Scientist: The target is ScpB, a subunit of the SMC-Scp complex from Legionellales.

Target sequence: MNHSPDELKLILEALIMSQTKPVKLKELQAAFVSKPLLADIRAALQALAHDYAHRAIELKEHAQGFCFQTKPCYQTWIWRLNSDTPSHDSRALIETLSIIAYQQPVTRADIEAIRGVSVSSNMIKTLLERDWIKLSGYKTVAGKAALYVTTSEFLRHFNLTSLQDLPKLPSSSPKPVINATTPEPIYE

Starting minibinder: SLSVEEEFDAAIEKVEEAMEELEKSGDDSEDAAELMQALFQYRKILLMQQIQYRLERAAEANQ

Folding the sequences together gives this model.
């Protein structure tokens, strides 16, 4: 059974909206008995994304798949509604997360060695609760020290397509990088 | 001249101060929301770059 482009678009919208997690392209394809071409699904997803150009939500492709999310410019109101703002993420929390991202898989002891201070169990618990890190295994040589890695939710929340998108510094001239390039508007 | 760590600390403090001022202003405009989002992203980048720098230094010291 073949679907028209408009029909395909509406089915994809419903499929993505029905899920609490991003949906991969092949998962979308698998929902159809006819198995539309991946190119046709992508074209329909592009048309669907265009339909939301003037809405407060957007269709976004992450490493873990497609999802609808609120546009970043509304983030301040959303934080106030929830009474919990990301501006309260401590430097220590982001530093610990960064060490895991760059050096994974790592133990708490590995993190502490790099930070030069102890890492609280509450900090690890917070990262686990947010699903930004997960247990990957145990270091057998040091007994049963837990090994931590980042998750696909970490990539999604931090707007990274992959771990290769993590910031890098040239070792010969390490400075804070000020993004001097403003994104040019996309003319439509 | 400031050390690399001090340059990162200064840049992060400046961003955090701007975020605090913007929150205190109560500005609900779309421009203010866009600025806050940009400050969030920049703060994350600075913190990650600072950690990347420390990791590079640690690797060099162990050679």
């Amino acid at each position: 059974m073949n679907h028209s482009p408009d029909e395909l678009k509406l089915i994809l919208e419903a499929l993505i909206m029905s899920q609490t997690k991003p949906v991969k392209l092949k998962e979308l394809q698998a929902a159809f008995v006819s198995k539309p071409l991946l190119a046709d699904i992508r074209a329909a997803l592009q048309a669907l994304a265009h339909d939301y150009a003037h809405r407060a939500i957007e269709l976004k492709e992450h490493a873990q798949g497609f999802c609808f999310q609120t546009k970043p410019c509304y983030q301040t109101w959303i934080w106030r509604l929830n009474s919990d703002t990301p501006s309260h993420d401590s430097r220590a929390l982001i530093e610990t997360l960064s060490i895991i991202a760059y050096q994974q898989p790592v133990t708490r002891a590995d993190i502490e060695a790099i930070r030069g201070v102890s890492v609280s169990s509450n900090m690890i618990k917070t990262l686990l609760e947010r699903d930004w890190i997960k247990l990957s295994g145990y270091k057998t040589v040091a007994g049963k020290a837990a090994l931590y890695v980042t998750t696909s939710e970490f990539l999604r929340h931090f707007n990274l397509t992959s771990l290769q998108d993590l910031p890098k510094l040239p070792s010969s001239s390490p400075k804070p990088v000020i993004n001097a390039t403003t994104p040019e508007p996309i003319y439509e | 001249s400031l050390s690399v760590e001090e340059e990162f600390d200064a840049a992060i403090e400046k961003v955090e101060e701007a975020m605090e001022e913007l929150e205190k202003s109560g500005d609900d405009s779309e421009d203010a929301a866009e600025l806050m989002q940009a400050l969030f992203q920049y703060r994350k980048i600075l913190l990650m770059q600072q950690i990347q720098y420390r990791l590079e230094r640690a690797a060099e010291a162990n050679q």

All structures and binding outcomes here come from computer prediction, not from laboratory measurement.

Scientist: The first trial mutates the binder with F8H and I51L. F8 rests on target L169 and P176, and I51 on E95, S98 and I99. Is that bad news for binding?

Colleague: Yes, binding is predicted to weaken, so the starting design remains our template. The variant has no reliable placement on the target. Histidine is more polar than phenylalanine and leucine branches differently from isoleucine, so either could spoil the fit.

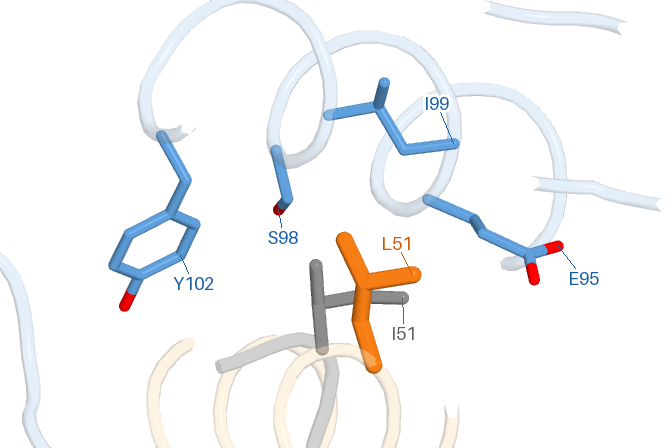
Binder mutation I51L beside target E95, S98, I99 and Y102, with the old side chain gray, the new one orange and target residues blue. Each close-up shows one of several predicted models, with close polar atoms joined by dashes; only those that persist from model to model count as bonds in the text.

Scientist: What do Q37Y, M48F and I51V do to binding? Q37 touches target P72, M48 meets F154, F158 and P167, and I51 is as before.

Colleague: They strengthen predicted binding, and all three enter the template. F48 nestles among target I94, S98, Y102, F154, L166 and P167, while Y37 adds Q75 and V51 adds Y102. An aromatic ring plausibly fills that largely hydrophobic pocket better than methionine, though the credit is shared.

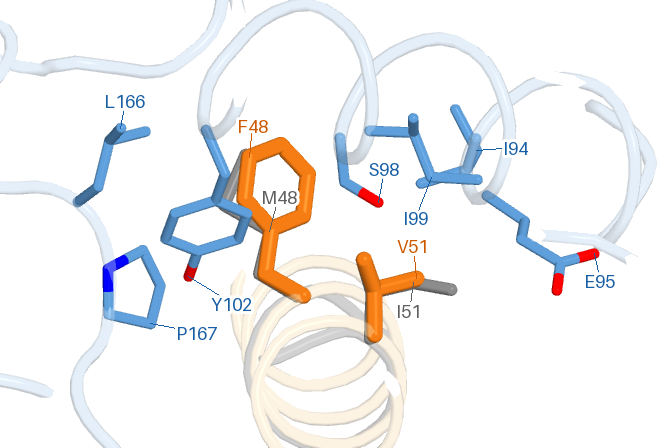
M48F and I51V with target I94, E95, S98, I99, Y102, L166 and P167.

Scientist: Y42 lies against target I178 and P185, and V51 against E95, S98, I99 and Y102. Q52 touches Y102 and K168 and hydrogen-bonds to the L169 backbone. Do Y42I, V51K and Q52L compromise binding relative to the template?

Colleague: Yes, severely in the prediction, with no dependable binding position. A long, charged lysine in the snug site at 51 is a likely culprit, but the mutations aren't separated.

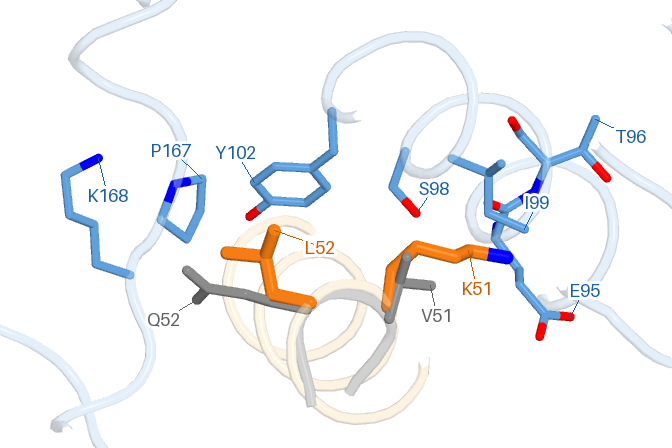
Q52L and V51K, laid onto the earlier design's pose, with target E95, S98, I99, Y102 and K168.

Scientist: What are F8P and E30Q likely to do to binding? F8 still covers target L169 and P176, and E30 touches W77.

Colleague: Likely diminish it, according to the model. P8 makes no lasting contact, Q30 moves to target C73, and binder E7 and Y53 lose their hold on P176 and P174. Proline removes the ring and may also distort the first helix.

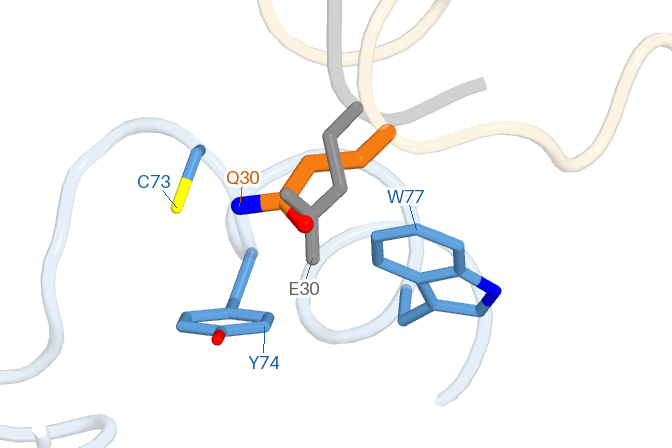
E30Q with target C73, Y74 and W77.

Scientist: Rate F8M and R54H as modifications to binding. They replace that same ring and an arginine salt-bridged to target E95.

Colleague: Harmful, the prediction says. M8 only grazes target L169, and H54 has no stable partner. Every replacement of F8 so far accompanies a loss, suggesting its ring suits this proline-rich loop, although it never changes alone.

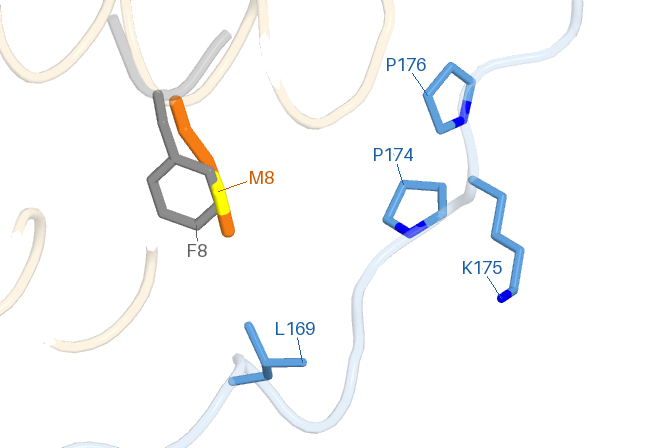
F8M with target L169, P174, K175 and P176.

Scientist: E30 touches target W77, F40 meets P86, H157 and F158, and E56 just brushes L169. Are E30K, F40Q and E56Q bad news?

Colleague: No, good news for predicted binding, and the template takes all three. K30 lies along target C73, Y74 and W77 and hydrogen-bonds to Y74. Q40 touches W79, and Q56 stays peripheral. Lysine's long chain may suit those aromatic rings, but its contribution isn't isolated.

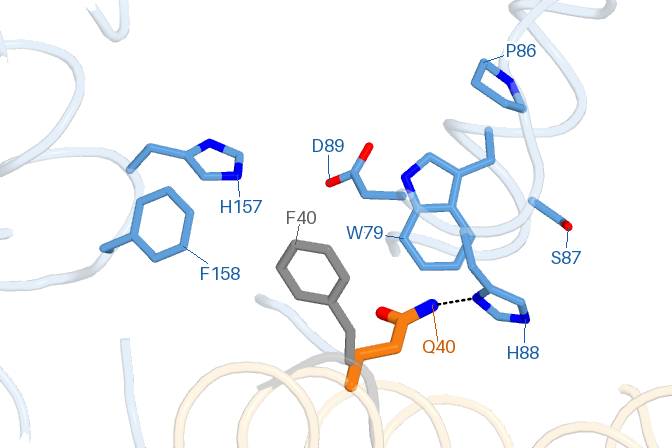
F40Q with target W79, P86, S87, H88, H157 and F158.

Scientist: What do Y37T, L47G and Q49H do? Y37 sits on target P72, L47 on R91 and I94, and Q49 hydrogen-bonds to the K168 backbone.

Colleague: They sharply weaken predicted binding, and the model cannot place the binder with confidence. Glycine strips away a hydrophobic side chain and tends to loosen helices, which could explain it, though the other two may contribute.

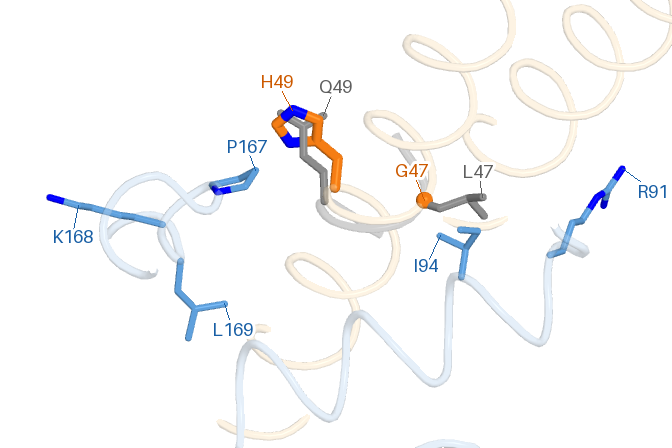
Q49H and L47G with target R91, I94, P167, K168 and L169.

Scientist: E23 skims target S87, while L55 fits against Y102, Q103 and I114. Do E23N and L55K compromise binding?

Colleague: Yes, the computed loss is large. N23 remains marginal, near target P86, and K55 keeps only Q103. Losing hydrophobic contact with Y102 and I114 is the likelier cause.

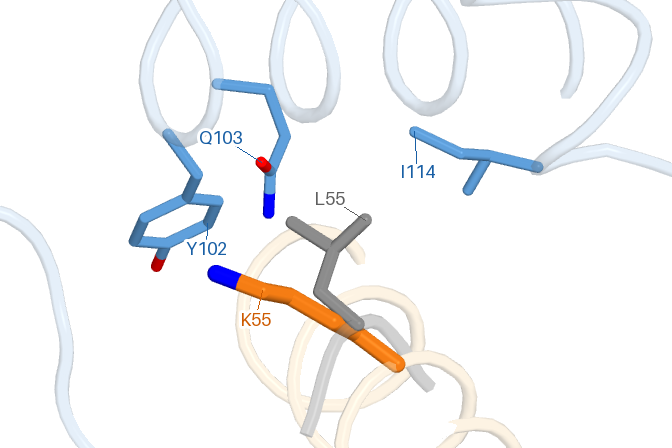
L55K with target Y102, Q103 and I114.

Scientist: What are Q50K and Q52L likely to do? Q50 has no regular partner, and Q52 touches target Y102, K168 and L169, with a hydrogen bond to the L169 backbone.

Colleague: Likely enhance binding, by the prediction, and both join the template. L52 keeps those neighbors without the hydrogen bond. K50 only brushes target E95, which loses its salt bridge to binder R54. Leucine may suit the nonpolar surfaces around 52, and the earlier loss involving Q52L probably came from its companion mutations.

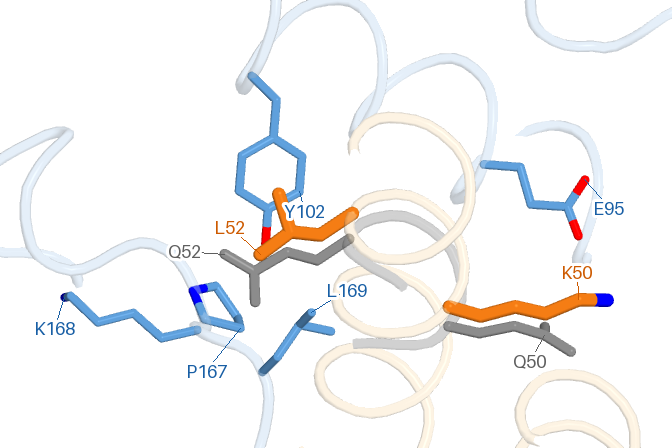
Q52L and Q50K with target E95, Y102, P167, K168 and L169.

Scientist: Rate L46G, F48E and L55A. L46 grazes target P174, F48 fills the pocket around I94, Y102 and F154, and L55 covers Y102, Q103 and I114.

Colleague: Very harmful to modelled binding, leaving no trustworthy pose. Burying a negative charge at 48 is probably costly, while alanine shrinks the contact at 55 and glycine may destabilize the helix.

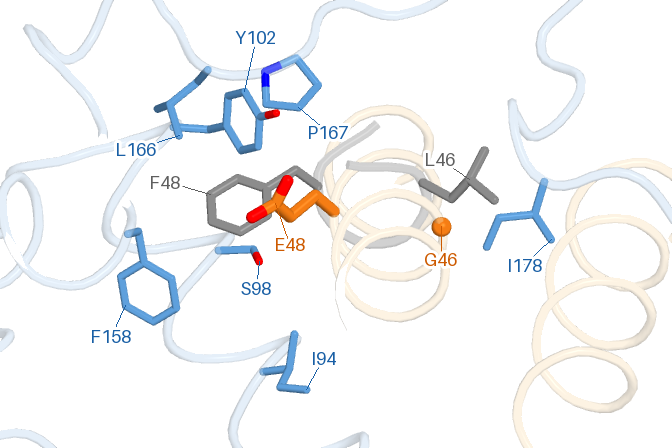
F48E and L46G with target I94, S98, Y102, F158, L166, P167 and I178.

Scientist: Are A33G and L55I bad news? A33 touches target C73, and L55 has its usual neighbors.

Colleague: Neither good nor bad: predicted binding is about level, and the template stays. G33 lightly skirts target P72, C73, Q75 and T76. I55 retains Y102, Q103 and I114, so a similarly sized hydrophobic residue seems to serve.

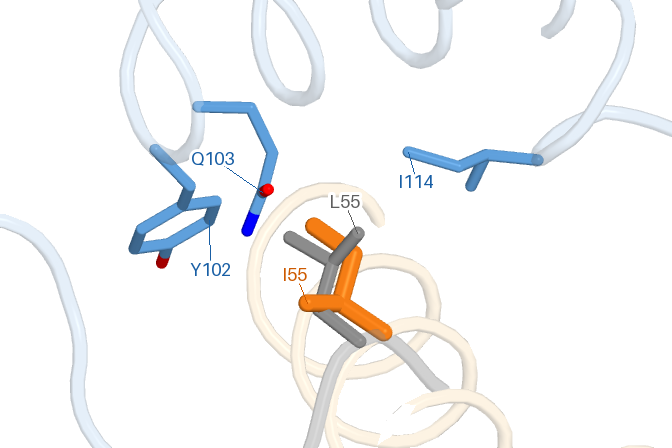
L55I with target Y102, Q103 and I114.

Scientist: What do A33G and L55I do together with E34N? E34 also rests on target C73.

Colleague: Nothing notable; predicted binding holds steady and the template is unchanged. G33 and I55 sit as before, and N34 adds a hydrogen bond to the target's C73 backbone. Only E34N distinguishes these two trials, so that bond apparently brings little net benefit.

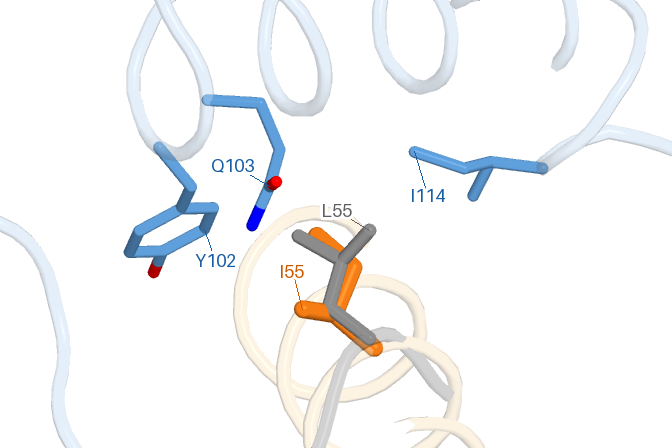
L55I, from the variant that includes E34N, with target Y102, Q103 and I114.

Scientist: E13 is just within reach of target R91, K30 lines C73, Y74 and W77, and L47 meets R91 and I94. Do E13K, K30V and L47D compromise binding?

Colleague: Yes, the model shows a steep drop. K13 loses contact and V30 lets go of target C73. D47 forms a salt bridge with R91, but binder E16 loses its own. A charge beside the target's hydrophobic I94 may cost more than the new pairing returns.

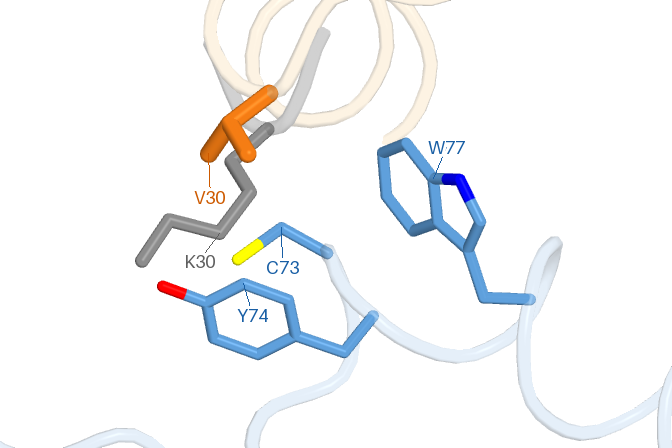
K30V with target C73, Y74 and W77.

Scientist: What are A11I and L55D likely to do? A11 sits on target P176, and L55 on Y102, Q103 and I114.

Colleague: Likely diminish predicted binding a great deal. I11 still touches target P176, but binder E7 and K14 lose contacts with that loop. D55 hydrogen-bonds to Q103 and abandons Y102 and I114. As with lysine, a charged residue seems a poor substitute here.

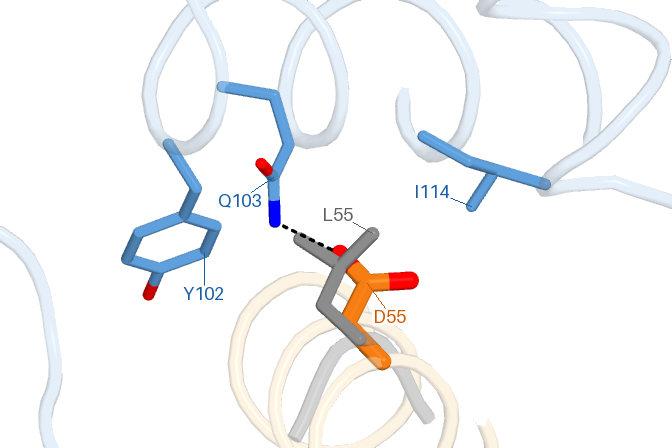
L55D with target Y102, Q103 and I114.

Scientist: Rate E7P, E16V and A33L. E7 hydrogen-bonds to target S173 and touches P174, E16 forms a salt bridge with R91, and A33 touches C73.

Colleague: Strongly harmful in the prediction, and the binder shifts position. P7 and V16 lose their partners, while L33 reaches target C73, Y74 and W77. Lost polar contacts, a helix bent by proline or crowding at 33 could each be responsible.

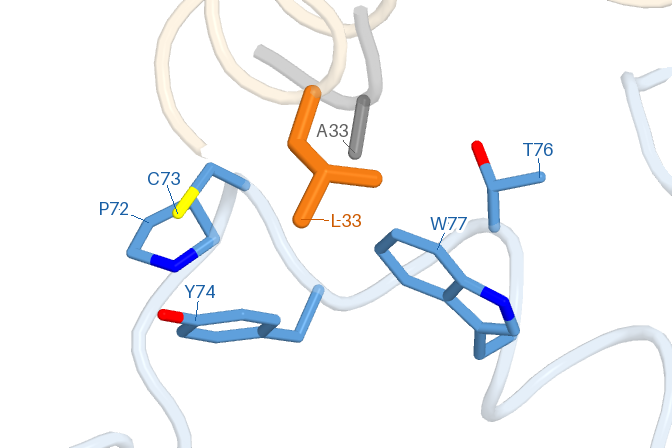
A33L with target P72, C73, Y74, T76 and W77.

Scientist: Which design comes out best overall?

Colleague: The template carrying E30K, Q37Y, F40Q, M48F, Q50K, I51V, Q52L and E56Q. It is predicted to bind far better than the start, with a confidently modelled interface.

Final sequence: SLSVEEEFDAAIEKVEEAMEELEKSGDDSKDAAELMYALQQYRKILLFQKVLYRLQRAAEANQ

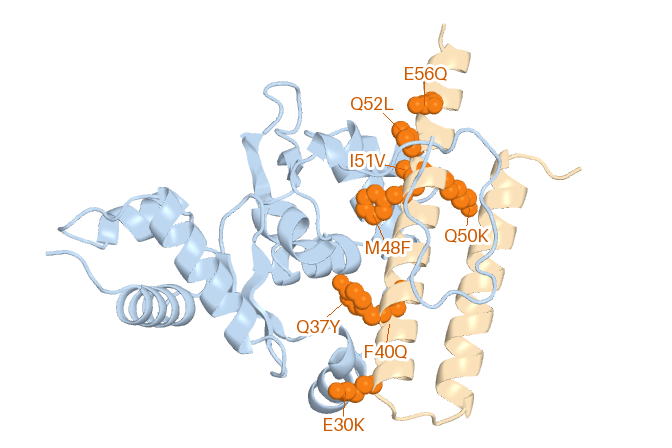
The final complex, with the target pale blue, the binder pale orange and side chains that differ from the start as orange spheres.

Scientist: So what does this target want from a binder?

Colleague: The predictions favor a hydrophobic face on the binder's second helix. That means leucine at 47 against target R91 and I94, phenylalanine at 48 in the pocket by Y102 and F154, compact valine at 51, leucine at 52, and leucine or isoleucine at 55 against Y102 and I114.

Around that core, they favor binder F8 on the target's proline-rich loop, E16 paired with R91, K30 along Y74 and W77, Y37 on P72 and a small residue at 33. They disfavor charges at 47, 48, 51 and 55, trimming the core to glycine or alanine, and prolines in the first helix, even when a variant gains a hydrogen bond or salt bridge. Since mutations come in groups, each single-position preference remains an inference.